User: The target is a DUF1330 domain-containing protein from Rhodobacterales.

Target sequence: MSVTVVAMVTLNDDEPMALAEYFRVTGPLMERAGAVITKTFDINEVVVGHRPAKKVFIVEYPSRAAVDMVFKSPEYEAVKPTRDIAFSEYSVTVAADNEAAAADVASVD

Starting nanobody, numbered sequentially rather than by an antibody scheme: EVQLVESGGGLVQPGRSLTLSCAASGFDFSPSAMGWYRQAPGKQRELVAAIEGSDPYYIDSVRGRFTISRDNAKNSIYLQMNSLRPEDTALYYCARLHRIDEDLWEPGYWGQGTQVTVSS

This is the structural model for those sequences.
């Protein structure tokens, strides 16, 4: 029932005010949806290939619908221009946890 | 299974002091950033103080009056609140934090809160 969201981002260091505004808007949205940031990583080194982003957020949502409560909200739509200023790289994806009982998640073959 | 349990709230007169405590379990405490938020009636929850390692952060309205500290042996953080004012009245929450940028934090897990009321 819960889903894992993987956000991969690179901050635009020249735009700290846009970053602050983005999280000011999205923080309450995530809280109302029951989203919990469980881990973060800084990507420090490329071993093979290219760096996909500089930061990774692992976020647990209580359901797939809760993800839409955030990312399909009017508030999120309104903050997209700020997001595009605040981040030079930005992606949010839903991932399956291969080590969990995943009866409902398995539908994503 | 993550638990954050706040304690130490109460009713106090302006100018007095309180110490809040938060006991943590269910995650690796020592490397985690931790913080205190507060929510006054009818307002959004706001960050008050954060600590990562031994590095504290405070919002301007409490700087010099509040002190955050941690004891990794007890998996606990504390908020020493001095020179309390009526505007400090709020429900105070302990949170595990993730640092986004220098002065920007995003909460992960929360506690249930402990009430601080500053009134004559």
């Amino acid at each position: 029932m819960s889903v894992t969201v993987v956000a991969m981002v690179t901050l635009n260091d020249d735009e700290p005010m846009a970053l602050a505004e983005y999280f000011r808007v999205t923080g309450p949205l995530m809280e109302r949806a029951g989203a919990v940031i469980t881990k973060t990583f800084d990507i420090n080194e490329v071993v093979v290939g290219h760096r996909p982003a500089k930061k990774v957020f692992i976020v647990e949502y209580p359901s797939r619908a809760a993800v839409d409560m955030v990312f399909k909200s009017p508030e999120y739509e309104a903050v997209k221009p700020t997001r595009d200023i605040a981040f030079s790289e930005y992606s949010v994806t839903v991932a399956a946890d291969n080590e969990a009982a995943a009866a409902d998640v398995a539908s994503v073959d | 299974e993550v638990q954050l349990v706040e304690s130490g709230g109460g009713l106090v007169q302006p100018g007095r002091s309180l110490t809040l405590s938060c006991a943590a379990s269910g995650f690796d405490f020592s490397p985690s950033a931790m913080g205190w938020y507060r929510q006054a009636p009818g307002k959004q929850r706001e960050l008050v103080a954060a600590i990562e390692g031994s590095d504290p952060y405070y919002i301007d309205s409490v700087r010099g009056r509040f002190t955050i500290s941690r004891d990794n042996a007890k998996n606990s953080i504390y908020l020493q609140m001095n020179s309390l004012r009526p505007e400090d009245t709020a429900l105070y929450y302990c949170a595990r934090l993730h640092r986004i940028d220098e002065d920007l934090w995003e909460p992960g897990y929360w506690g249930q809160g402990t009430q601080v009321t500053v009134s004559s």

Model: All structures and binding outcomes here are computed predictions, not measurements.

User: What happens to binding with I100A+D101T+L104M in the binder's CDR3?

Model: Ile100 rests against target Phe23 and Phe57, while Asp101 and Leu104 meet target Leu19. Binding likely goes down, so the starting design remains the template. No reliable pose emerges. Losing isoleucine's hydrophobic bulk may matter, but this design cannot separate the three substitutions.

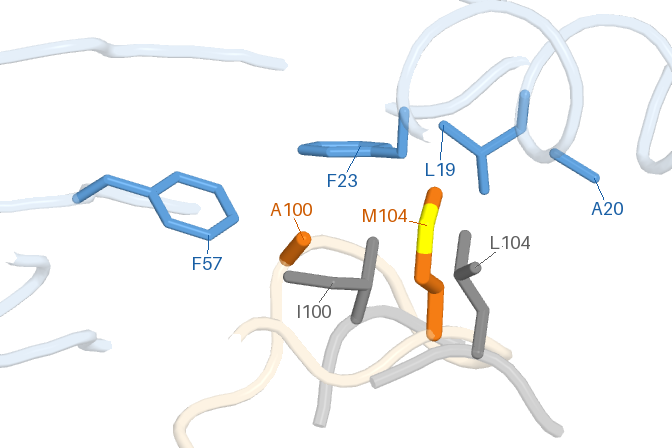
I100A and L104M overlaid on the template's pose near target Leu19, Ala20, Phe23 and Phe57, with old side chains gray, new ones orange and target residues blue. The close-ups each come from a single predicted structure, whose polar contacts are dashed; the description keeps to bonds found in a majority of the models.

User: Does H98F strengthen binding?

Model: His98 in CDR3 hydrogen-bonds to the backbone of target Ile37 and lies against Ile37, Lys39 and Thr40. Predicted binding stays about the same, and the template is unchanged. Phenylalanine loses the hydrogen bond but keeps those neighbours and adds Thr38, so ring packing may compensate.

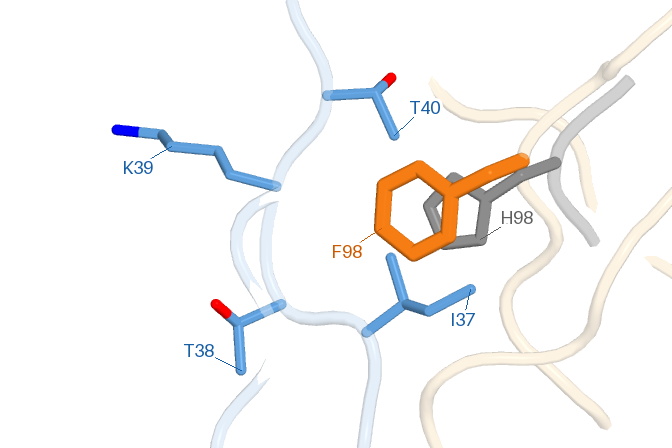
H98F beside target Ile37, Thr38, Lys39 and Thr40.

User: I only have budget for designs that improve binding. Does D101T qualify?

Model: Asp101 sits against target Leu19. The design qualifies: predicted binding goes up, making it the template. Threonine only grazes target Leu11 and Leu19, so the benefit may come from removing a charge beside hydrophobic residues.

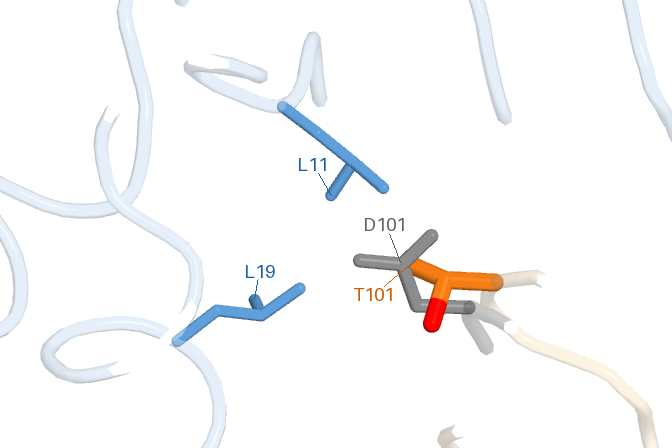
D101T near target Leu11 and Leu19.

User: What happens with G108A?

Model: Gly108 in CDR3 lightly brushes target Val36 and Ile37. Binding likely drops sharply, and the binder cannot be placed with confidence. There may be no room for even a methyl group, or the loop may need glycine's backbone flexibility.

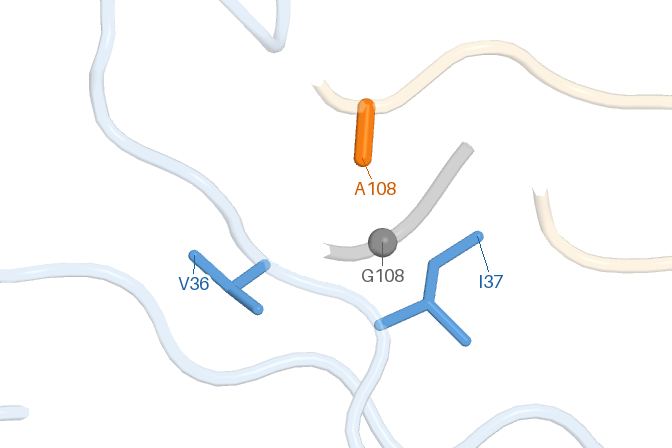
G108A near target Val36 and Ile37.

User: Does Y109I strengthen binding?

Model: Tyr109 in CDR3 leans on target Val36. Predicted binding gets weaker. Isoleucine still meets Val36, so the contacts alone do not explain the loss.

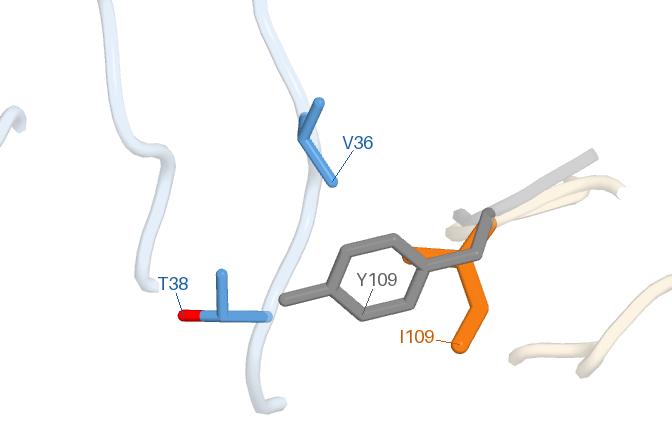
Y109I beside target Val36 and Thr38.

User: Does E106L qualify for my budget?

Model: Glu106 in CDR3 lies against target Phe23. Predicted binding rises greatly, so this design qualifies and becomes the template. Leucine keeps Phe23 and also reaches target Ile37 and Phe57. This hydrophobic patch between helix and strands probably suits it better than a carboxylate, which is costly to strip of water.

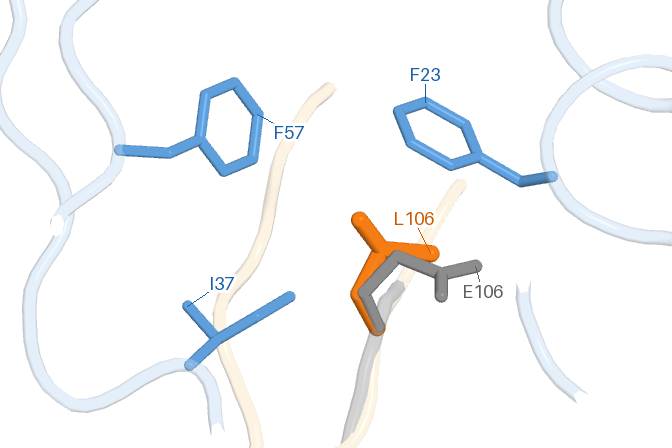
E106L with target Phe23, Ile37 and Phe57.

User: What happens to binding with I100E?

Model: Ile100 now contacts target Lys55 and Phe57, with a backbone hydrogen bond to Lys55. Binding likely falls steeply. Glutamate keeps the Phe57 contact and trades the hydrogen bond for a salt bridge to Lys55, which apparently cannot repay putting a charge against an aromatic surface.

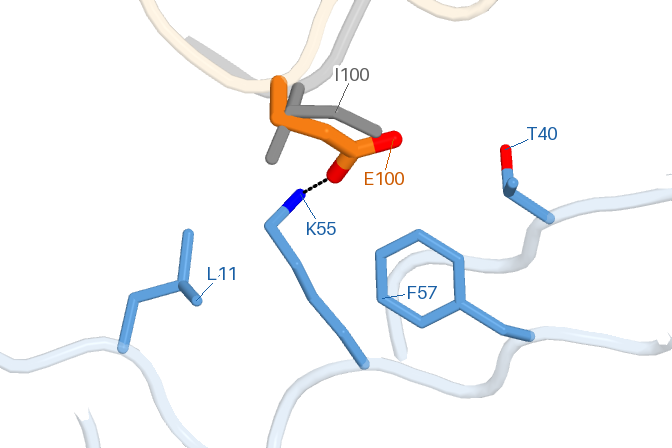
I100E among target Leu11, Thr40, Lys55 and Phe57.

User: Does G108Y strengthen binding?

Model: Gly108 makes only glancing contact with target Val36 and Ile37. Binding is predicted to get much weaker, with no dependable pose. A bulky ring plausibly crowds the interface or distorts the loop.

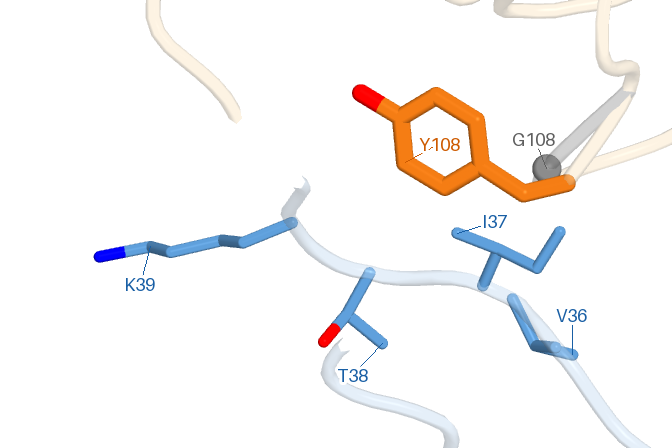
G108Y overlaid on the template's pose near target Val36, Ile37, Thr38 and Lys39.

User: Is I100D worth my budget?

Model: The isoleucine it replaces touches target Phe57 and Lys55. It isn't; predicted binding goes far down. The pose is uncertain, but the result echoes glutamate and suggests this site disfavors negative charge.

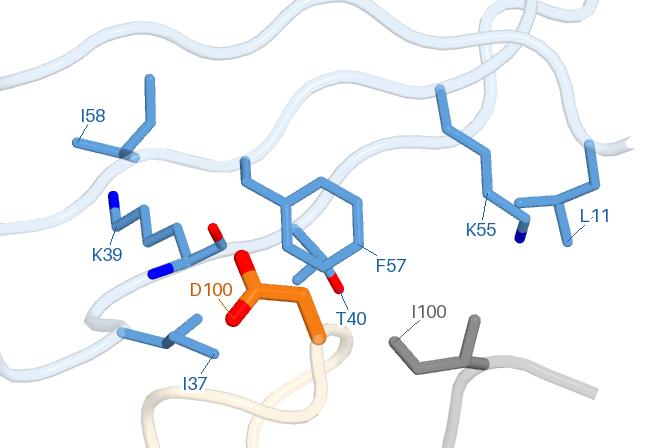
I100D overlaid on the template's pose, with target residues including Leu11, Lys55 and Phe57.

User: What does G108E do to binding?

Model: Gly108 skims target Val36 and Ile37. Binding likely goes down a lot. The binder shifts, leaving glutamate just brushing target Glu31. New contacts form, including a hydrogen bond from binder Gln44 to target Arg24, but His98 loses its hydrogen bond and its contact with target Lys39, and Tyr109 leaves Val36. The losses along the strands seem to outweigh the gains.

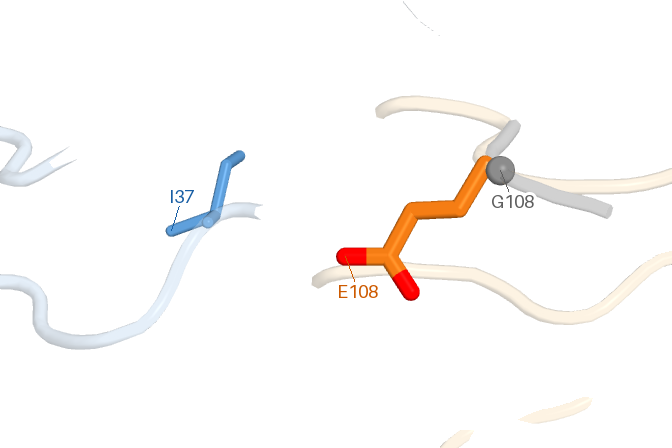
G108E near target Ile37, with the template overlaid on the new pose.

User: Does H98A strengthen binding?

Model: His98 lies along target Ile37, Lys39 and Thr40, hydrogen-bonded to the Ile37 backbone. Predicted binding gets far weaker. Alanine hardly reaches Ile37 and Thr40. Since phenylalanine is tolerated without the hydrogen bond, a ring covering this strand is probably what matters.

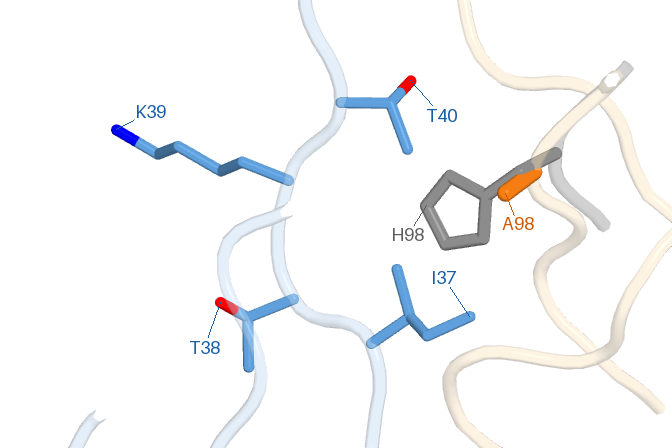
H98A beside target Ile37, Thr38, Lys39 and Thr40.

User: Does G108V qualify as an improvement?

Model: Gly108 sits at the edge of target Val36 and Ile37. It doesn't; modelled binding drops heavily. The binder shifts, with valine grazing target Gly27 and Glu31. Ile100 gains target Phe23, but His98 loses its hydrogen bond and its contacts with target Lys39 and Thr40. Side chains at 108 appear incompatible with the template's fit, whatever their chemistry.

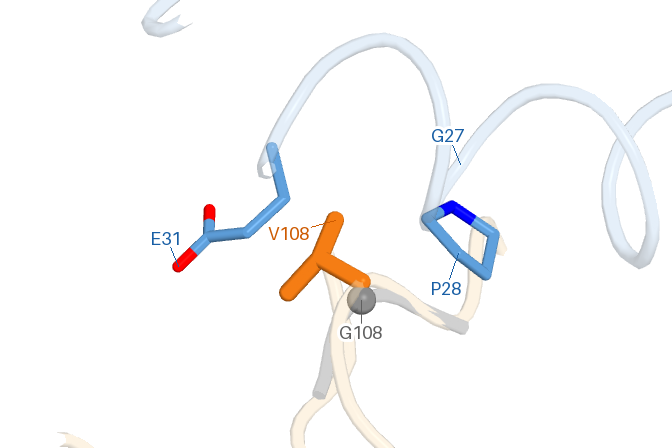
G108V near target Gly27, Pro28 and Glu31, with the template overlaid on the new pose.

User: What happens with P107F?

Model: Pro107 in CDR3 has faint contact with target Ile37. Binding likely goes down. Phenylalanine's contact is just as faint, which leaves the loss unexplained, though proline may help shape the loop.

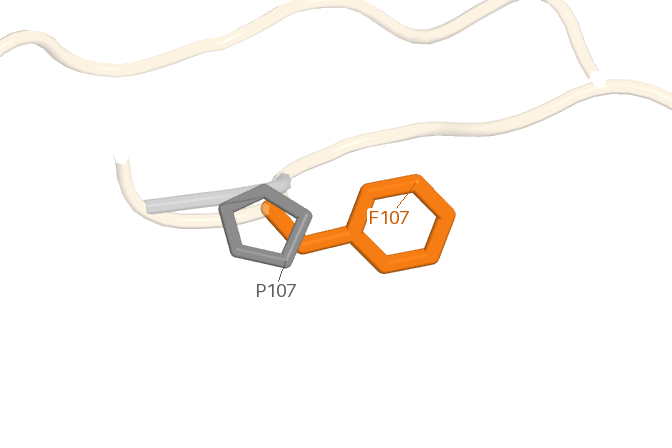
P107F, with no target residue close enough to be drawn.

User: Does L106R strengthen binding?

Model: Leu106 nestles among target Phe23, Ile37 and Phe57. Binding is expected to weaken. Arginine keeps Phe23 and meets target Gly27, and binder Ile100 picks up Phe23. Arginine leaves Ile37 and Phe57, however, consistent with that patch preferring an uncharged partner.

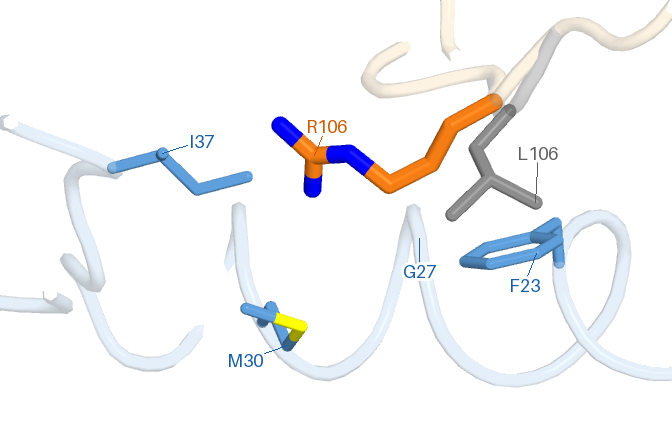
L106R near target Phe23, Gly27, Met30 and Ile37, with the template overlaid on the new pose.

User: Does S32A+L97V+L104F earn a place in my budget?

Model: Ser32 in CDR1 and Leu97 in CDR3 have no consistent target contact, while Leu104 meets target Leu19 and Phe23. It does; predicted binding goes up, and all three substitutions enter the template. Ala32 and Val97 still lack steady contacts, whereas Phe104 covers target Leu19, Ala20 and Phe23. Broader coverage of the helix may help, but no design isolates that substitution.

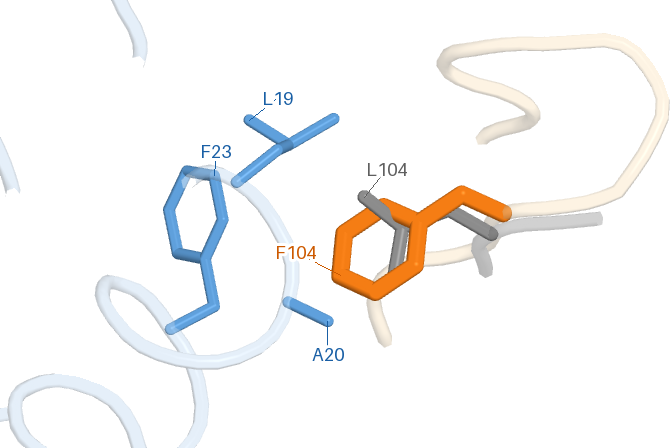
L104F against target Leu19, Ala20 and Phe23.

User: What happens to binding with H98R?

Model: His98 now spans target Ile37 through Thr40 and retains its hydrogen bond. Binding likely plunges, and no trustworthy pose appears. A long, positive side chain may be a poor stand-in for a compact ring beside target Lys39.

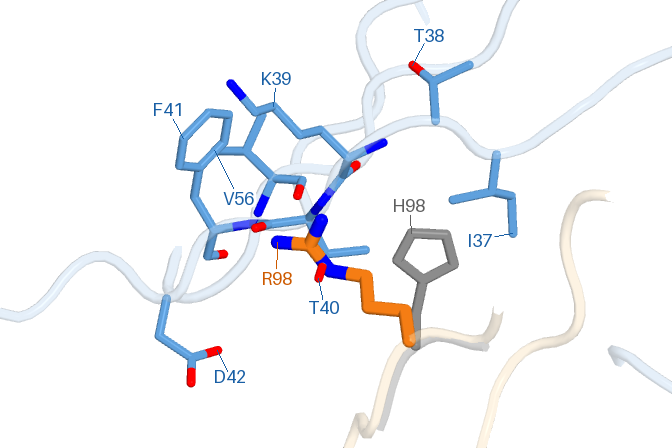
H98R overlaid on the template's pose near target Ile37 through Asp42 and Val56.

User: Does P56T+H98Y+L106F strengthen binding?

Model: Pro56 in CDR2 has no lasting target contact, His98 follows target Ile37 through Thr40, and Leu106 touches target Phe23 and Ile37. Predicted binding gets weaker, so the template stands.

The pose shifts, with Thr56 still lacking steady contact. Tyr98 meets target Ile37 and Thr40 without the hydrogen bond, and Phe106 lies against target Met30, Glu31, Ala35 and Ile37. Binder Ile100, Thr101 and Phe104 gain contacts around the helix, but Ile100 leaves target Lys55, and framework Arg45 loses its salt bridge to target Glu31. The larger rings may displace the loop, though the individual effects cannot be separated.

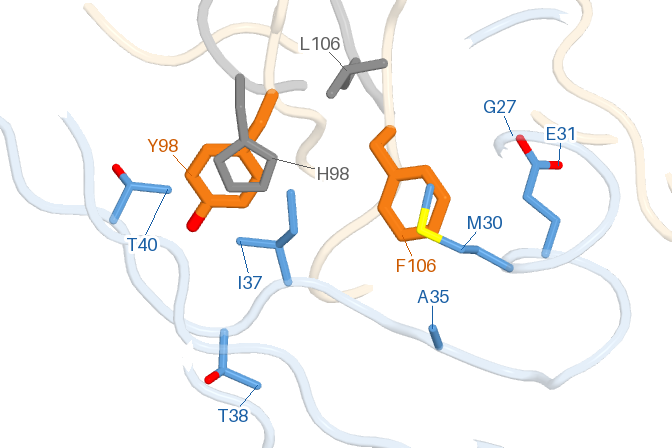
L106F and H98Y with target residues including Met30, Glu31, Ile37 and Thr40.

User: Which design is best overall?

Model: The design carrying S32A+L97V+D101T+L104F+E106L has a confidently modelled interface and is predicted to bind far better than the start.

Its sequence: EVQLVESGGGLVQPGRSLTLSCAASGFDFSPAAMGWYRQAPGKQRELVAAIEGSDPYYIDSVRGRFTISRDNAKNSIYLQMNSLRPEDTALYYCARVHRITEDFWLPGYWGQGTQVTVSS

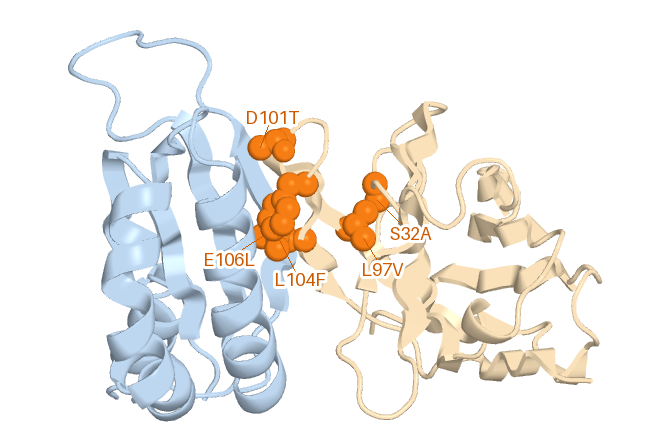
The final complex, with the target pale blue, the binder pale orange and side chains that differ from the start as orange spheres.

User: What does this target want from a binder?

Model: The predictions favor a largely hydrophobic CDR3 surface spanning helix and strands. Leucine at 106, against target Phe23 and Ile37, brings the clearest gain. Isoleucine at 100 covers target Phe57 and makes a backbone hydrogen bond with Lys55. Position 98 calls for a ring, histidine or phenylalanine, along target Ile37 through Thr40.

Around these, the predictions favor threonine over aspartate at 101 and tyrosine over isoleucine at 109, beside target Val36. Phe104 covers target Leu19, Ala20 and Phe23, though its benefit appears only in combination. Framework Arg45 pairs with target Glu31, but no substitution tests it.

They also favor keeping Pro107 and especially Gly108, although both scarcely contact the target. They disfavor either charge at 106, alanine or arginine at 98, and acidic residues at 100, even when a salt bridge forms.